Minibinder design against a bacterial ester cyclase

The target is a bacterial ester cyclase, possibly a single domain of it.

Target sequence: MNTMGEGLKLQARVVEAINHRDYDALDEALSQDFVDHHPGLVDVTSLAVYKRNLAFVNDSLQMKATVEHVVEAGDMLFTHVKLTGKHVGPFFGIEPTGNALAWYTNELWRMKDGKLVERWAVDDLVSVFSQMGVPMPSWG

Starting binder: SYATKFIKKAIKISQIQLKAAEKTLKEMEENIKNAEDMKIIVEKIKELLDQYKILYKNRDKEGFKPILDVIN

Folding the sequences together gives this model.
């Protein structure tokens, strides 16, 4: 039996670390061999690289995370996270626009031995690009 | 192209999320309290998966070029 929402506590630590730009605090929640599966060409296979990627995104977008829905089931954690920010640095080759940003990420996390060890994540990048002024097609 | 591989991977990851979430939801339907949040998460995964599928289907169309170019 999971005691007191172990995954929920780990998720809260990750969100707090991101929102306060305290990347060293991630050591308490994520394993050193943490793997992040994301749409980029190469998965992230270390916590150190994950921290560097977070720092870049936070510097470019001033990212703040708010968990809107979370479910812990066994060793898995499912989240729907709202991200807000401001486009103040380069992102996907788009020069900063100064625009306010809001988008969502869907995440699946896996826990092992009291830490988060693996993540599968997909962001709503179309919304991000639209808010940065990229022309949108007719969807229908 | 890089954009094609990026979009296909977003689809694959979303499908992994959806498979795990739907299995979990089926198991949770015997426990009503957590099922409402899980149903919302399933719907949000489906919405984003469908959006990336549309991008993939239309990746060679002129109107979608600006999005594909940014990813590339």

All structures and effects described here are predicted by models, and none has been checked by experiment.

The first candidate, K44I+Y52I, is expected to reduce affinity greatly relative to the starting binder. Both positions lie in the binder's second helix, where K44 has a backbone hydrogen bond with target N106 and Y52 donates one to the backbone of target D123. I44 lies against target H69, F78 and H80, I52 has no lasting contact, and the binder sits differently. Losing these polar anchors may be the cause, though the two replacements cannot be separated.

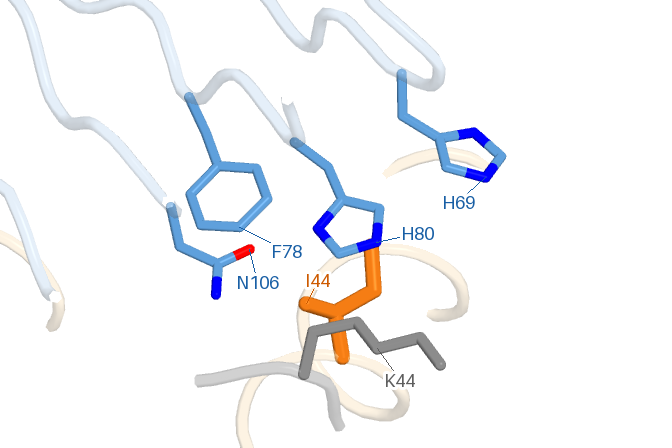
K44I beside target H69, F78, H80 and N106, with the old side chain in gray, the new one in orange and target residues in blue. Each close-up shows one of several predicted models, with close polar atoms joined by dashes; the discussion ignores those that don't recur across predictions.

Y2W leaves predicted affinity essentially unchanged. Near the binder's N-terminus, tyrosine rests on L41 in a target loop, and tryptophan also reaches G40. The larger ring seems to add little at this edge, and the starting binder remains the current lead.

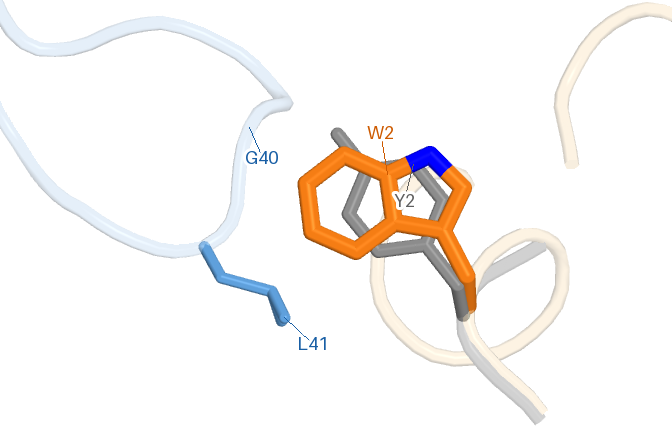
Y2W with target G40 and L41.

V70L, in the binder's third helix, performs on a par with the current lead in silico and is not kept. Leucine meets the same hydrophobic patch as valine, formed by target I94, F129 and V134, which appears to accept either branched side chain.

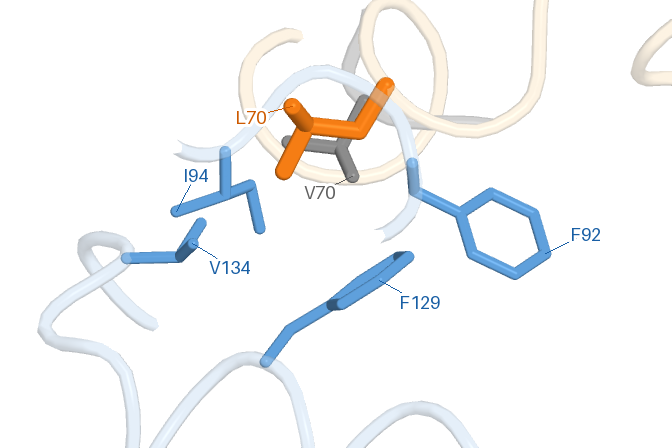
V70L among target F92, I94, F129 and V134.

With K9T, predicted affinity increases. In the binder's first helix, lysine hydrogen bonds to the backbone of target H38 and G40 and forms a salt bridge with D43, whereas threonine only rests against P39. The contacts do not explain the gain, although burying and immobilizing a long charged side chain may cost as much as its bonds return, or more. This candidate becomes the current lead.

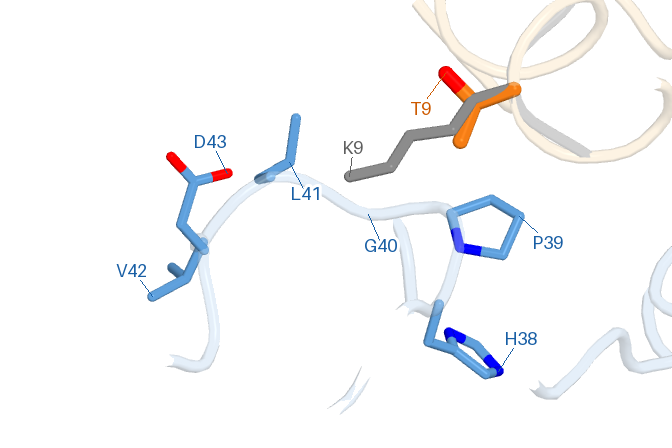
K9T along the target stretch from H38 to D43.

V70A is expected to reduce affinity sharply and is set aside. No reliable bound structure emerges, so the new contacts are unknown. Alanine is plausibly too small to replace the binder's valine against target I94, F129 and V134.

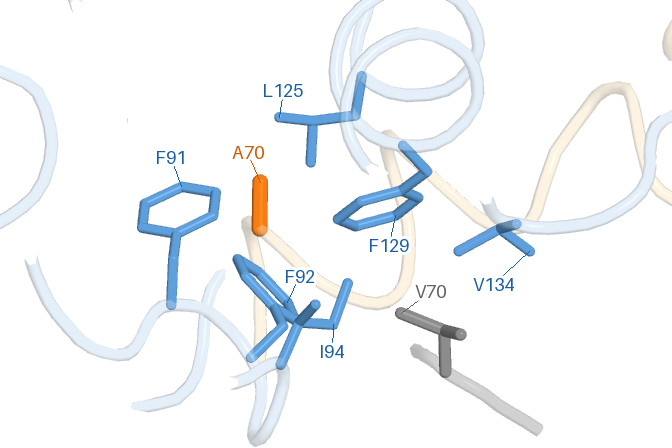
V70A, overlaid on the earlier design's pose, near target F92, I94, F129 and V134.

The pair L48N+V70A underperforms the current lead in silico and is dropped. In the binder's second helix, L48 covers target V122, D123 and D124, while N48 hydrogen bonds to the backbone of V122 and D123 and touches D124. Binder A70 retains target F129 and V134 but loses I94. Reduced nonpolar coverage may explain the decline, but it is unclear why the pair suffers less than V70A alone.

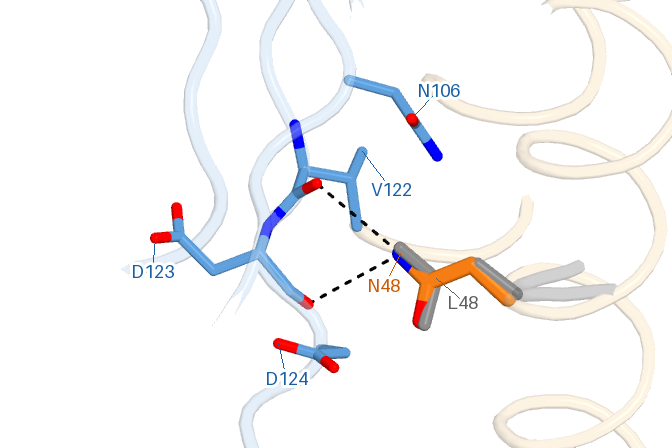
L48N with target N106, V122, D123 and D124.

Predicted affinity decreases with A20V+Y52L, so the current lead stands. In the first helix, V20 keeps alanine's contact with target F78 and adds L108. L52, however, only grazes target V122 and cannot make tyrosine's hydrogen bond to the D123 backbone. Both candidates lacking Y52 fare poorly, which suggests that this residue matters, but each carries another replacement.

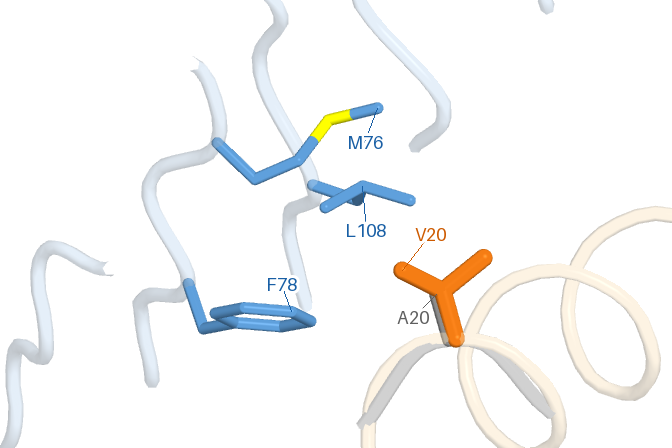
A20V near target M76, F78 and L108.

For L55Q+V70R, predicted affinity falls steeply, and the candidate is discarded. In the current lead, binder L55 lies against target V126 and W139, and binder V70 against target I94, F129 and V134. The candidate has no dependable pose to inspect. Placing polar or charged groups on these oily surfaces is a likely cause, and either replacement could be responsible.

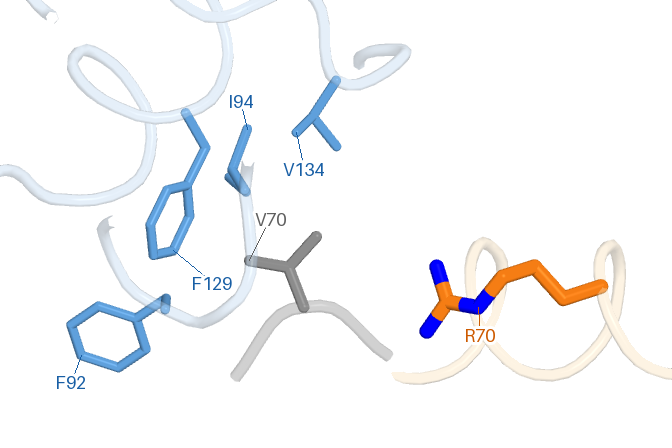
V70R, superimposed on the earlier design's pose, with target F92, I94, F129 and V134.

On its own, L48N is expected to reduce affinity and is not adopted. Asparagine trades leucine's packing across target V122, D123 and D124 for a hydrogen bond to the V122 backbone. A small amide must give up water to make that bond, which apparently does not repay the lost coverage.

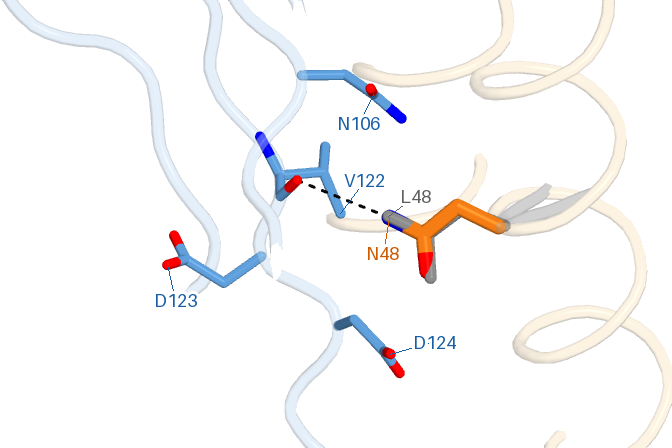
L48N beside target N106 and V122 to D124.

I45S underperforms by a wide margin in silico and is left behind. Isoleucine in the binder's second helix sits against target N106, which serine scarcely reaches. The size of the loss suggests that bulk matters here, perhaps also for supporting the binder's own helices.

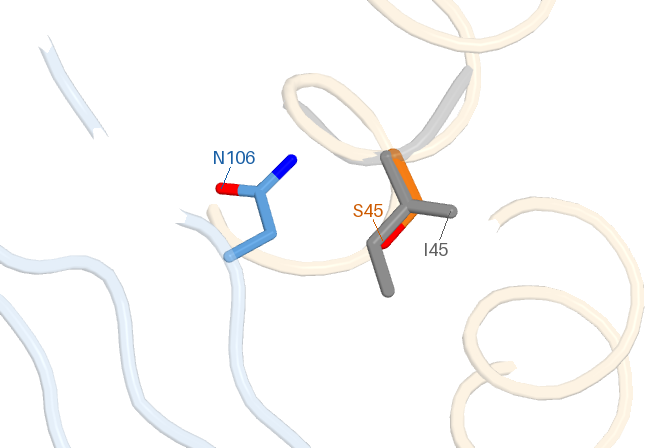
I45S next to target N106.

A10S+K33E is expected to enhance affinity greatly and becomes the current lead. In the first helix, A10 rests on target P39, while S10 only brushes P39 and V122. Position 33 lies in a binder loop and has no persistent target contact as either lysine or glutamate. Elsewhere, binder M28 gains contact with target V71, and binder I67 exchanges target V134 for W139. These small shifts do not account for so large a gain, and neither replacement can be credited alone.

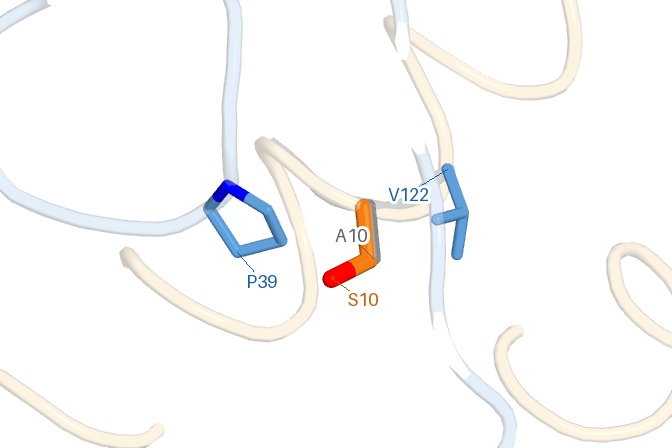
A10S with target P39 and V122.

Y2M+Q51R makes no clear difference to predicted affinity and is not retained. M2 largely gives up tyrosine's contact with target G40 and L41. In the second helix, R51 keeps glutamine's contact with target W139, loses V126 and forms a salt bridge with D124. The effects may cancel, or both may be small.

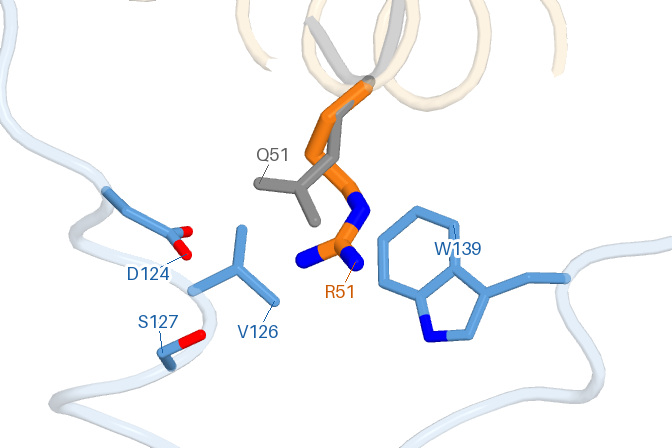
Q51R among target D124, V126, S127 and W139.

T9I+L48H matches the current lead in silico without displacing it. I9 lies against target P39 just as threonine does. H48 preserves leucine's packing on target V122, D123 and D124, adding hydrogen bonds to their backbone and to N106. Unlike asparagine, the ring may be broad enough to maintain coverage, yet the pair shows no net benefit.

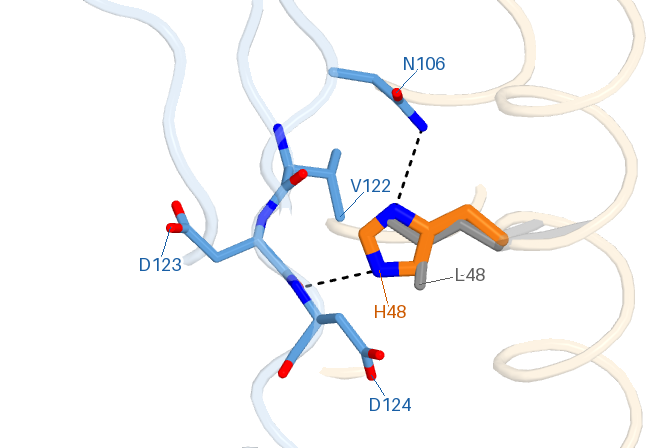
L48H with target N106, V122, D123 and D124.

Predicted affinity holds steady with L48Y, which is not carried forward. Tyrosine covers the same target residues as leucine, extends to Y104 and N106, and hydrogen bonds to D124. Together with the other replacements here, this suggests that position 48 needs enough bulk to cover the surface and gains little from added polar bonds.

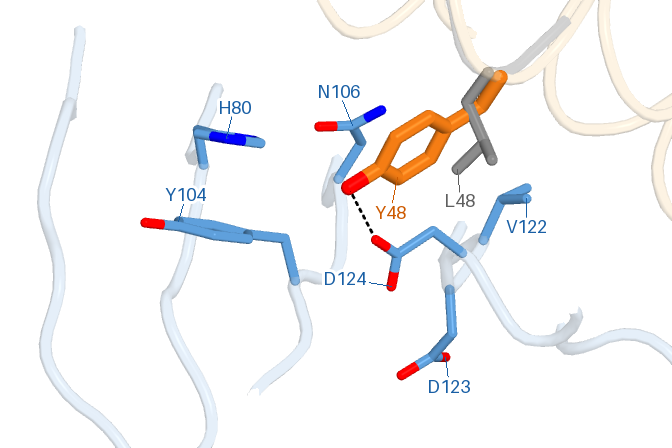
L48Y surrounded by target H80, Y104, N106 and V122 to D124.

Q17M is expected to have little effect on affinity, and the current lead stays. Glutamine in the first helix hydrogen bonds to the backbone of target N106 and W120. Methionine instead spreads over the target strand segments N106 to L108 and W120 to V122, so broader packing seems to compensate for the missing bonds.

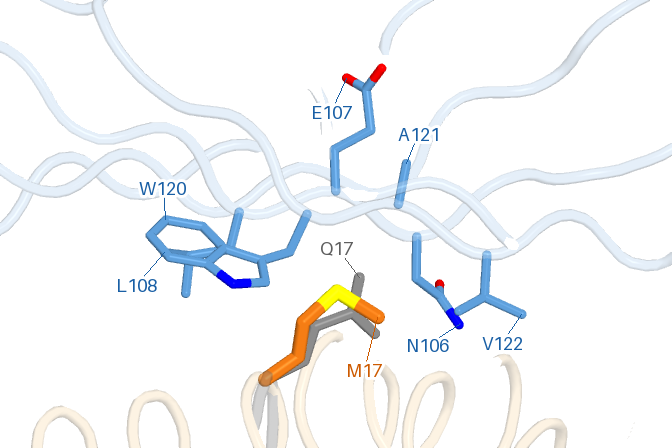
Q17M against target N106 to L108 and W120 to V122.

With D37E+I45K in the second helix, predicted affinity is about the same, and neither replacement is kept. E37 preserves aspartate's hydrogen bond to target H69 and adds packing against H69 and V71. K45 still touches target N106, reaches F78 and hydrogen bonds to the E107 backbone. Its long carbon chain may stand in for isoleucine in a way serine cannot.

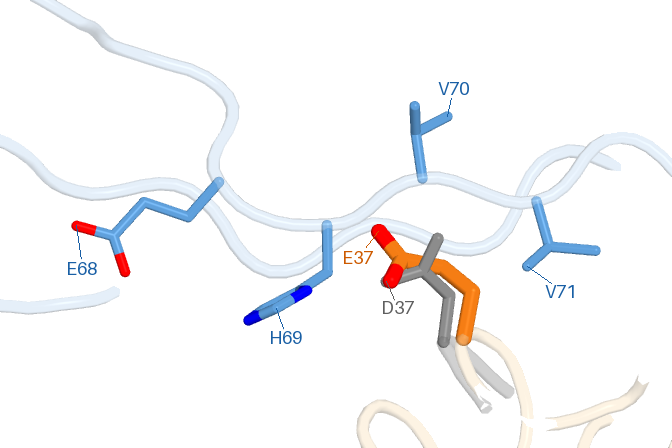
D37E beside target E68, H69, V70 and V71.

A21V+D37Y underperforms in silico and is set aside. In the first helix, V21 contacts target F78 as alanine does. Y37 loses aspartate's hydrogen bond to target H69 and only skims V71. Binder M28 and I41 also lose contact with target V71, so the added bulk may disturb local packing, though neither replacement is tested alone.

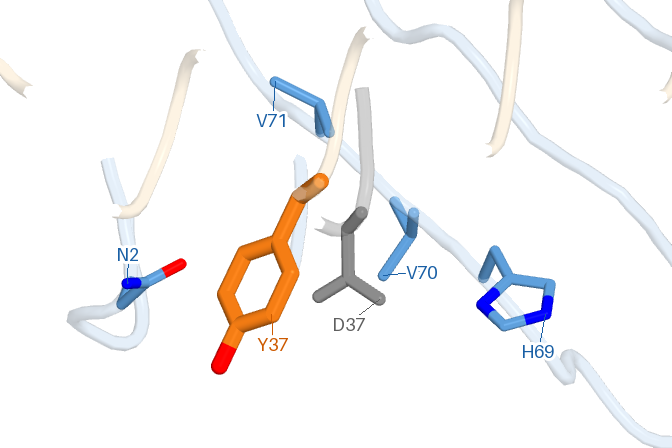
D37Y near target H69, V70 and V71.

F6Y brings no appreciable change in predicted affinity and is not kept. Tyrosine in the first helix retains phenylalanine's contacts with target P39, F92 and L125 and also touches G40. The aromatic ring appears to do the work, with the hydroxyl merely tolerated.

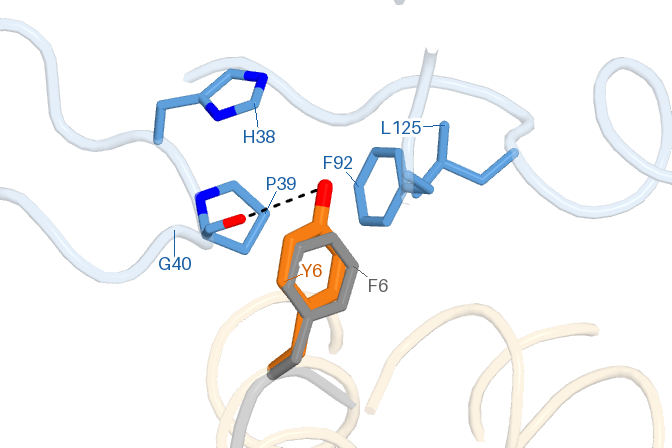
F6Y among target H38, P39, G40, F92 and L125.

The best design overall is K9T+A10S+K33E. It has a confidently modelled interface and far outperforms the starting binder in silico.

Final binder: SYATKFIKTSIKISQIQLKAAEKTLKEMEENIENAEDMKIIVEKIKELLDQYKILYKNRDKEGFKPILDVIN

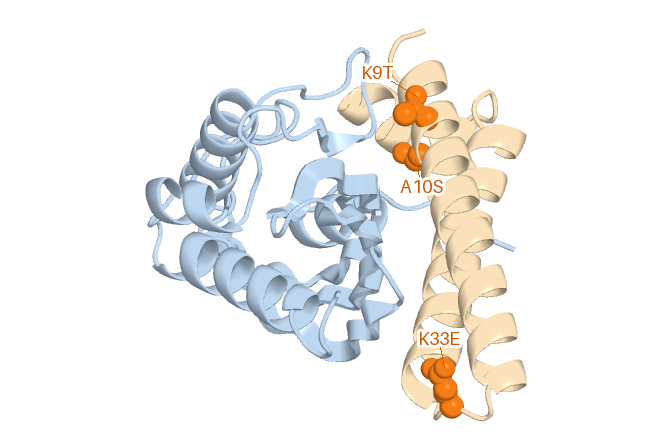
The final complex, with the target in pale blue, the binder in pale orange and side chains that differ from the start as orange spheres.

For this target, the predictions favor a binder whose three helices all contribute. The clearest preferences are for valine or leucine at binder position 70, facing target I94, F129 and V134, and for substantial side chains at 45 and 48, facing target N106 and V122 to D124. Isoleucine suits 45, with lysine tolerated alongside D37E, and leucine or tyrosine suits 48. Evidence from paired replacements supports keeping an acidic residue at 37 for target H69, K44 near target N106, Y52 for the target D123 backbone and a nonpolar residue at 55.

In the first helix, the models accept either phenylalanine or tyrosine at 6 and either glutamine or methionine at 17. They prefer threonine to lysine at 9, beside target P39, and favor S10 and E33 as a pair, for reasons the contacts leave open. They disfavor alanine at 70, serine at 45, asparagine at 48 and the combination of glutamine at 55 with arginine at 70. Extra hydrogen bonds or salt bridges do not reliably raise predicted affinity here, so they are a poor reason to give up existing packing.